An arginine projects from a helix of the Roadblock/LAMTOR2 domain-containing protein of Desulforapulum autotrophicum, offering a binder both a positive charge and a long stem to lean against. Beside it run hydrophobic side chains and a strand. Our binder is an 86-residue minibinder. Every structure and outcome here is a computational prediction, and none comes from an assay.

Target sequence: MMDWVLSICSAMGRVKGVDQYILVDSRGNILAHQMEKPESISPLVHSCGRRLSALGGENFIHAVFLRKNNRNLLIFPVGIYHLGVIKQAGMENAQVADAVMECLNRHSAKGA

Starting binder: NARDNLPEEGFNPELSAKNPDGWSPASLDEAELYSSKGRPSVEAAARFVAGLLRDFKLPVEDAKKLVGDLTPEEKEEFMRLVEELQ

Structure prediction before any mutation:
Amino acid sequence: MMDWVLSICSAMGRVKGVDQYILVDSRGNILAHQMEKPESISPLVHSCGRRLSALGGENFIHAVFLRKNNRNLLIFPVGIYHLGVIKQAGMENAQVADAVMECLNRHSAKGA
Amino acid sequence: NARDNLPEEGFNPELSAKNPDGWSPASLDEAELYSSKGRPSVEAAARFVAGLLRDFKLPVEDAKKLVGDLTPEEKEEFMRLVEELQ
């Protein structure tokens, strides 16, 4: 497992608007998380993340928003991995998605 | 014993059964394809959305809420493809 995974997870806990997070590998295994129900969320992150990866190609970066009551789960492809983020209440999805993407870009450029 | 039984290559047609908390793209007005560099082709968008509808057991009509910036002609083709893929 690459050290950048640890770096991203440490940074993700500091991203404004991120309440909880989970990182899932290409097989659906949980690599890391700070989340109340990781086992119930990981299948969603894996399935949606793989569909996003199949769609994305080299030309765009992609996130899916899922909703339950007033909570939002944002799903991002991160190379061969998939990141799930539960957004803090009161934040806009786009604002949090932008902050998460900025964090991911900073660590991908430095960690590789 | 490990619970490493991946059913298939990146698709999970029974996601609703593995979704006990009931998460869905039901707020699909916010579930646009987020893209910083472009957008997928109509065909790729249709494959993606058809898969989401299947995973979450959503009606085909919800597909219109999952795509944002399409011309009327693109949207018509998108819906045709999504319906074909169901």

Each mutant is compared with the template, the best design up to that point.

## Mutant 1: A45T

Binder A45, in the second helix, has no steady contact with the target. With A45T, the binder is predicted to bind more tightly. The threonine grazes target L55, while binder Y34 loses contact with target A97. The larger side chain may fill a little space, though so light a touch hardly explains the gain. This mutant becomes the template.

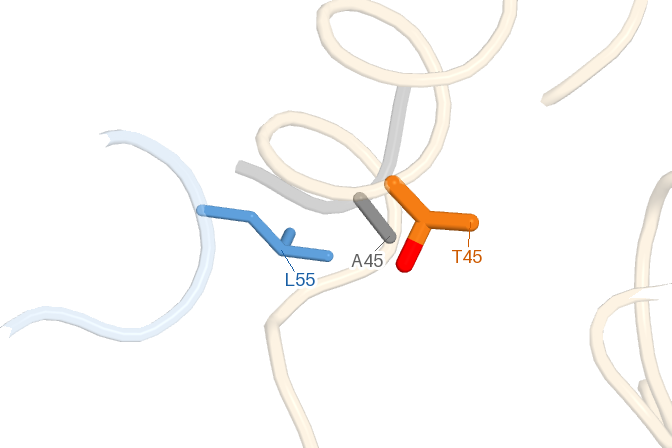
A45T beside target L55, with the old side chain gray, the new one orange and target residues blue. Each close-up shows one of several predicted models, with close polar atoms joined by dashes; a bond that most other predictions lack is treated as absent in the text.

## Mutant 2: F11L

Binder F11, in a loop, rests against target R50 and R51. The predicted outcome of F11L is no real change in binding. Leucine makes no lasting contact, and binder G51 loses its backbone hydrogen bond to target R51. These contacts seem dispensable, and the template stays.

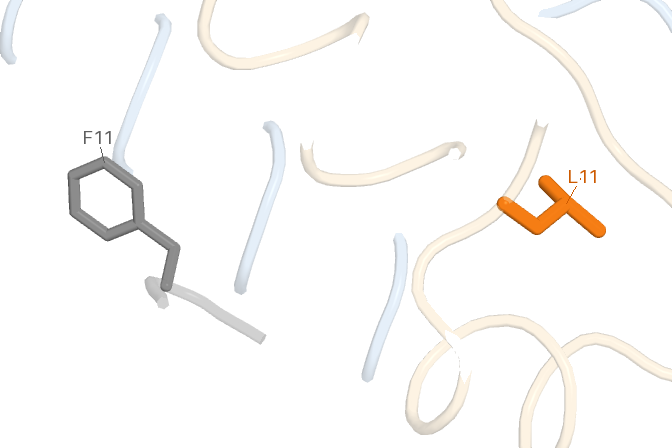
F11L, with the old binder laid onto the new pose and no target residue near enough to draw.

## Mutant 3: E9I

In the same loop, binder E9 has no steady partner. The computed verdict on E9I is reduced binding. Isoleucine lies against target R51 and A54, and both its backbone and that of binder G10 hydrogen bond to R51. These added contacts do not explain the loss, and we keep E9.

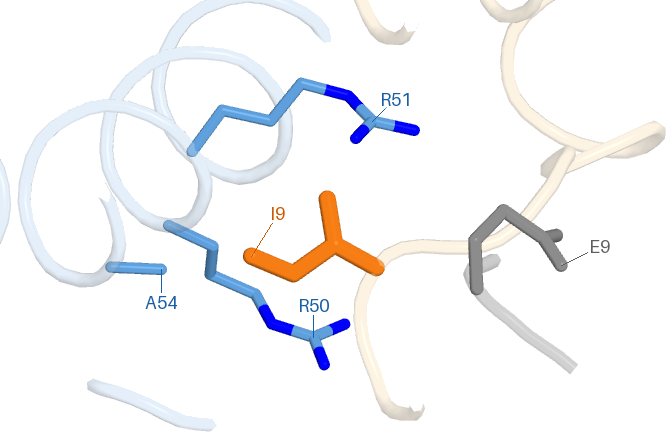
E9I near target R50, R51 and A54, with the old binder laid onto the new pose.

## Mutant 4: F48W

Binder F48 reaches from the second helix to target R51, L52 and L55. Introducing F48W decreases the predicted affinity. Tryptophan keeps those neighbours and adds target C48 and V64. Binder Y34 gains target H62 and A63, while binder L15 leaves target P43. The larger ring may be too bulky to sit comfortably, so F48 stays.

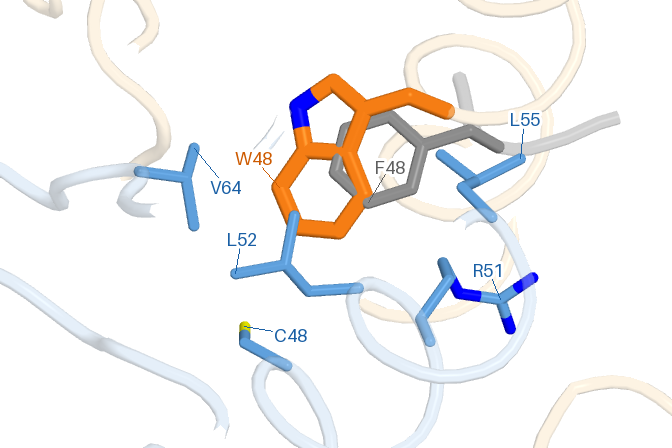
F48W among target C48, R51, L52, L55 and V64.

## Mutant 5: D69N

Binder D69 lies in a loop with no regular target contact. After D69N, predicted affinity holds. Asparagine finds no partner either, although binder K18 slips off target P43. A charge away from the interface probably matters little, and the template is unchanged.

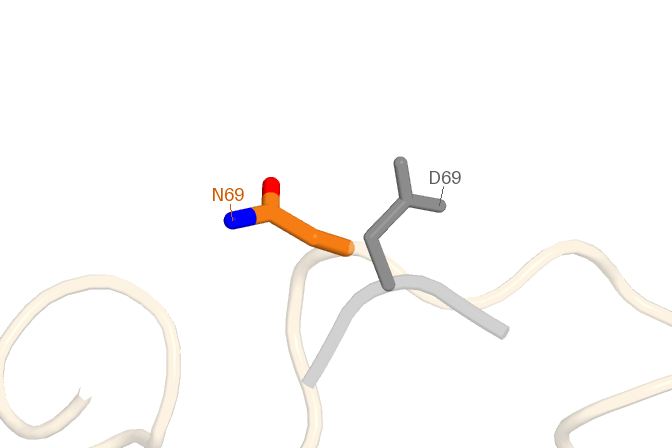
D69N, with no target residue close enough to draw.

## Mutant 6: F48N

We return to binder F48 and its contacts with target R51, L52 and L55. With F48N, the binder is predicted to bind far less tightly, and no reliable bound arrangement emerges. A short polar amide is probably a poor cover for the leucines. The mutation is discarded.

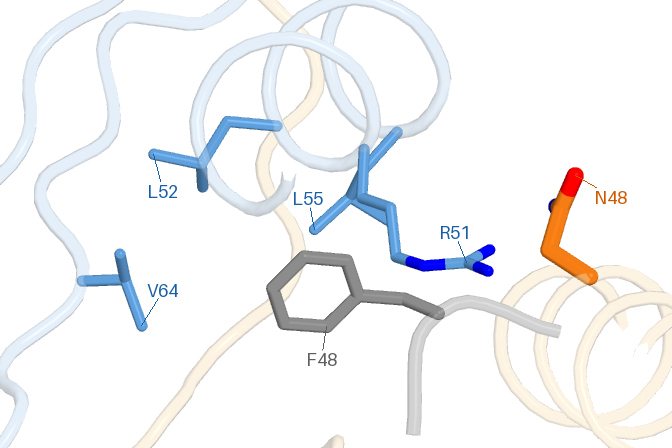
F48N laid onto the earlier design's pose, with target R51, L52, L55 and V64.

## Mutant 7: D55R

Binder D55, in the second helix, hydrogen bonds to target S47 and forms a salt bridge with target R51, against which it also rests. The predicted outcome of D55R is a large loss of binding, with no convincing placement of the binder. Reversing the charge likely turns attraction to R51 into repulsion. We keep the aspartate.

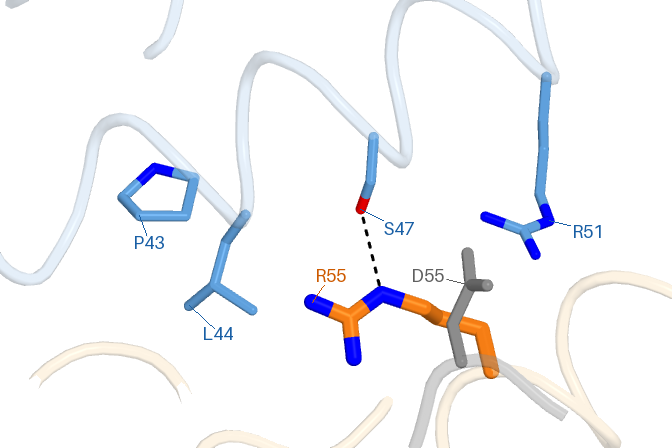
D55R with target P43, L44, S47 and R51.

## Mutant 8: E30A

Binder E30, in the strand, forms a salt bridge with target R67. The computed verdict on E30A is greatly improved binding. The binder shifts, and A30 lies against R67, joined to it by a backbone-to-backbone hydrogen bond. Binder F11 now meets target P43 and H46, binder S16 hydrogen bonds to the backbone of target S40, and binder L15 leaves target P43, L44 and S47.

Removing the glutamate may free the strand to pair more closely with the target's. In this pose, neighbouring binder D29 supplies a salt bridge to R67. This mutant becomes the template, carrying both A45T and E30A.

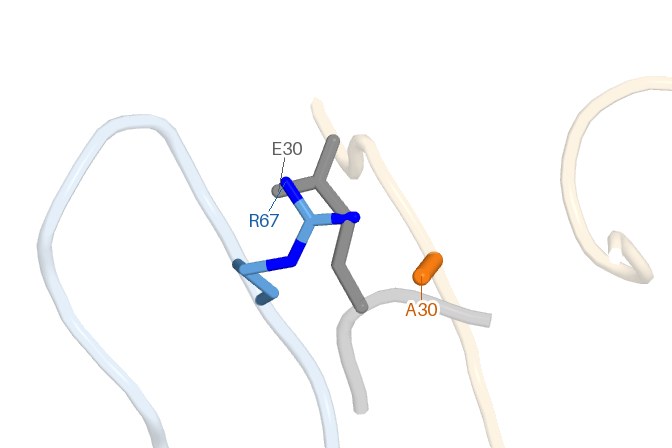
E30A beside target R67, with the old binder laid onto the new pose.

## Mutant 9: G10F

The backbone of binder G10, a loop residue, now hydrogen bonds to target N29. Introducing G10F leaves the predicted affinity about unchanged. The phenylalanine settles on nothing, and the contacts just described for binder F11 and S16 disappear, while binder G22 and W23 gain target K68 and N72, respectively. The loop seems able to trade contacts cheaply. G10 stays.

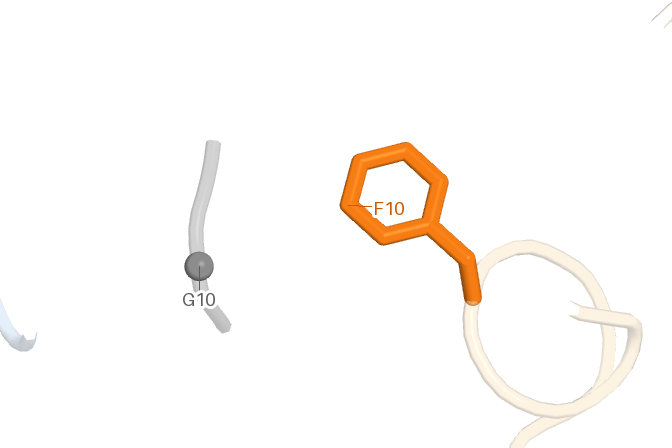
G10F, with the old binder laid onto the new pose and no target residue within drawing range.

## Mutant 10: F48L

In this template, binder F48 touches target C48, R51, L52 and V64. After F48L, predicted affinity holds. Leucine retains only V64, but binder L33 moves from target V64 to L55, and binder L52 reaches target S47. A smaller hydrophobic residue apparently suffices, perhaps because its neighbours adjust. With no gain, the template stands.

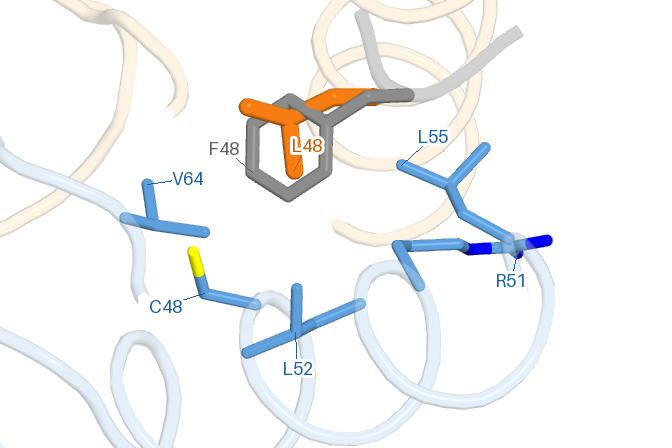
F48L among target C48, R51, L52, L55 and V64.

## Mutant 11: A31F

Binder A31, in the strand, only brushes target F65 and L66. With A31F, the binder is predicted to bind about as tightly. The ring settles against target V64 and L66, and binder F11, D29 and S36 gain contacts, but binder W23 loses target I86 and binder L28 loses target L44. Gains and losses may cancel, and A31 stays.

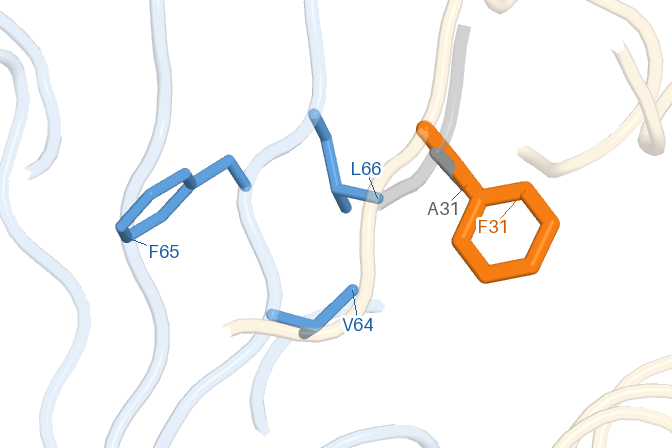
A31F beside target V64, F65 and L66.

## Mutant 12: F48K

Binder F48 again starts against target C48, R51, L52 and V64. The predicted outcome of F48K is a large loss of binding, and the complex cannot be modelled with confidence. Lysine would bring a positive charge into a hydrophobic patch beside R51, so we keep F48. Taken together, the substitutions suggest that this position needs a nonpolar side chain of moderate size.

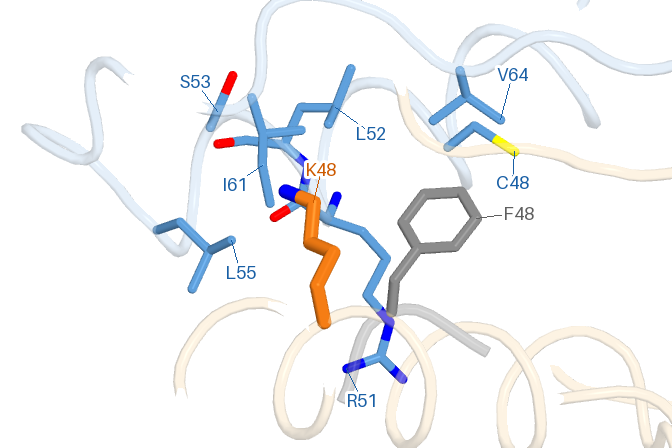
F48K with target C48, R51, L52, S53, L55, I61 and V64.

## Mutant 13: S35F

Binder S35, in the loop just past the strand, hydrogen bonds to the backbone of target N59 and F60. The computed verdict on S35F is reduced binding. The ring leans on target H62, while binder Y34 and S36 lose their hydrogen bonds to H62 and binder L33 leaves target I61. S36 gains a backbone bond to I61, but that probably cannot repay the disrupted network. S35 is retained.

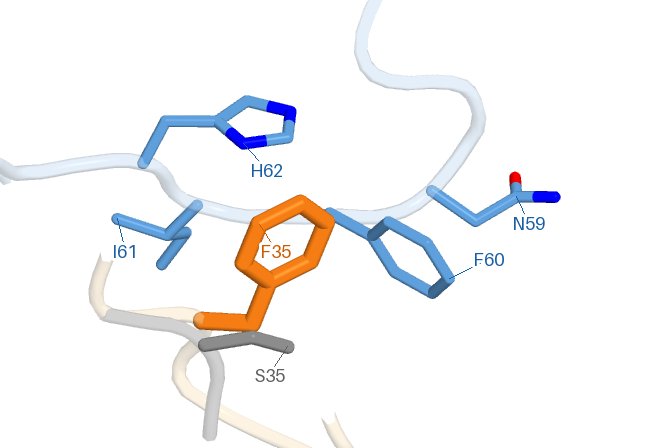
S35F near target N59, F60, I61 and H62.

## Mutant 14: W23H

Binder W23 extends from a loop into a pocket lined by target I41, L44, L66, K68, R71, L73 and I86, and its backbone bonds to that of target S40. Introducing W23H sharply decreases the predicted affinity. Histidine holds no steady contact, and the binder shifts, with its F11 moving to target L44 and its L28 to target F65. The smaller, more polar ring probably cannot fill the pocket. W23 stays.

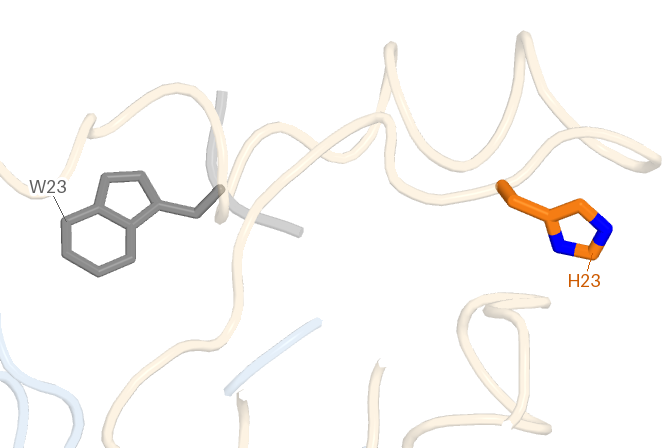
W23H, with the old binder laid onto the new pose and no target residue near enough to show.

## Mutant 15: W23D

The starting point is again binder W23 in its largely hydrophobic pocket. As a result of W23D, predicted affinity falls steeply. Aspartate touches only target S40, and the binder shifts, gaining backbone bonds to target L66 and R67. Like histidine, aspartate seems too small and polar to replace the buried ring, and it too is rejected.

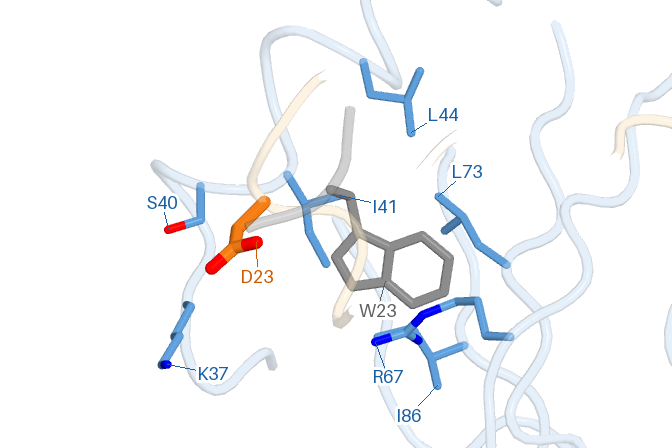
W23D with target K37, S40, I41, L44, R67, L73 and I86.

## Mutant 16: E9Q

Binder E9 now lies against target R27 and forms a salt bridge with it. With E9Q, the binder is expected to bind just as tightly. Glutamine has no steady partner, and the bridge from binder D29 to target R67 also goes. Neither ion pair seems essential, perhaps because water competes for surface charges. The template stands.

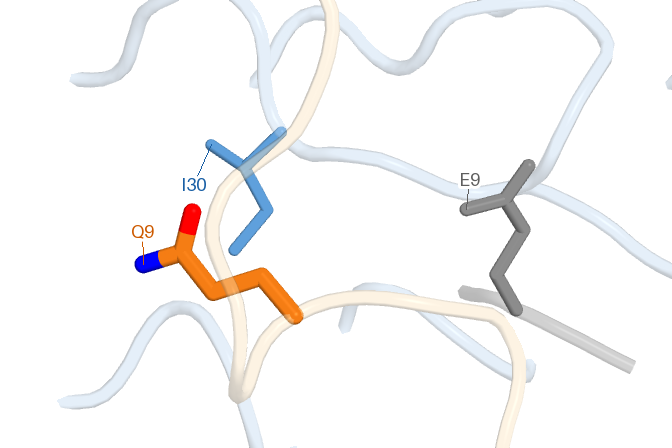
E9Q near target I30, with the old binder laid onto the new pose.

## Mutant 17: A30M

Binder A30 rests against target R67 and pairs with its backbone. The predicted outcome of A30M is no real change in binding. Methionine preserves both interactions, though binder D29 loses its bridge to R67. The benefit of E30A therefore seems to come from removing glutamate more than from alanine's small size. A30 stays.

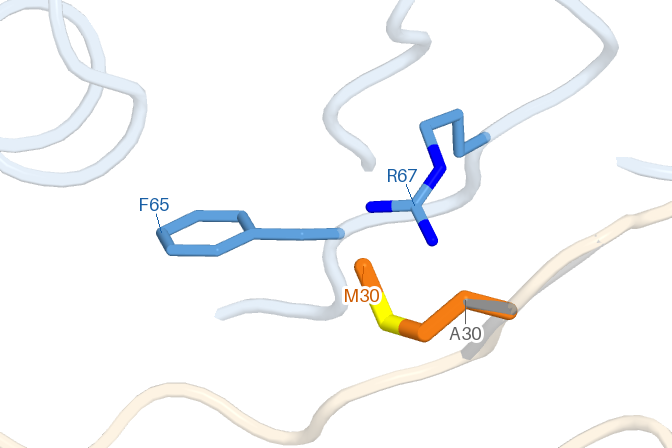
A30M beside target F65 and R67.

## What the target wants

The best design is mutant 8, which carries A45T and E30A and is predicted to bind far better than the starting binder.

Final binder: NARDNLPEEGFNPELSAKNPDGWSPASLDAAELYSSKGRPSVEATARFVAGLLRDFKLPVEDAKKLVGDLTPEEKEEFMRLVEELQ

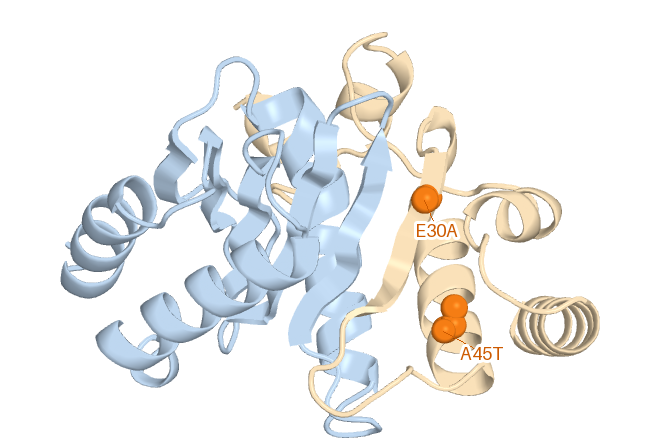
The final complex, with the target pale blue, the binder pale orange and the side chains that differ from the start as orange spheres.

The predictions favor three side-chain anchors on the binder. Position 23 needs a large hydrophobic ring, tryptophan here, for the pocket around target I41, L44, L66 and L73. Position 48 needs phenylalanine or leucine for the patch around target L52 and V64. Position 55 favors aspartate, facing target S47, R50 and R51.

They also favor a binder strand paired with the target backbone from H62 to R67, with uncharged alanine or methionine at position 30 and hydrogen-bonding serine at 35 just beyond it. Threonine is preferred to alanine at binder position 45, while positions 10, 11, 31 and 69 tolerate the changes tried.

In the binder, the predictions argue against small polar residues at 23, polar, charged or oversized ones at 48, arginine at 55, glutamate at 30 and a bulky ring at 35. Isoleucine at 9 also fares poorly in the earlier pose, a reminder that added contacts alone do not ensure better predicted binding.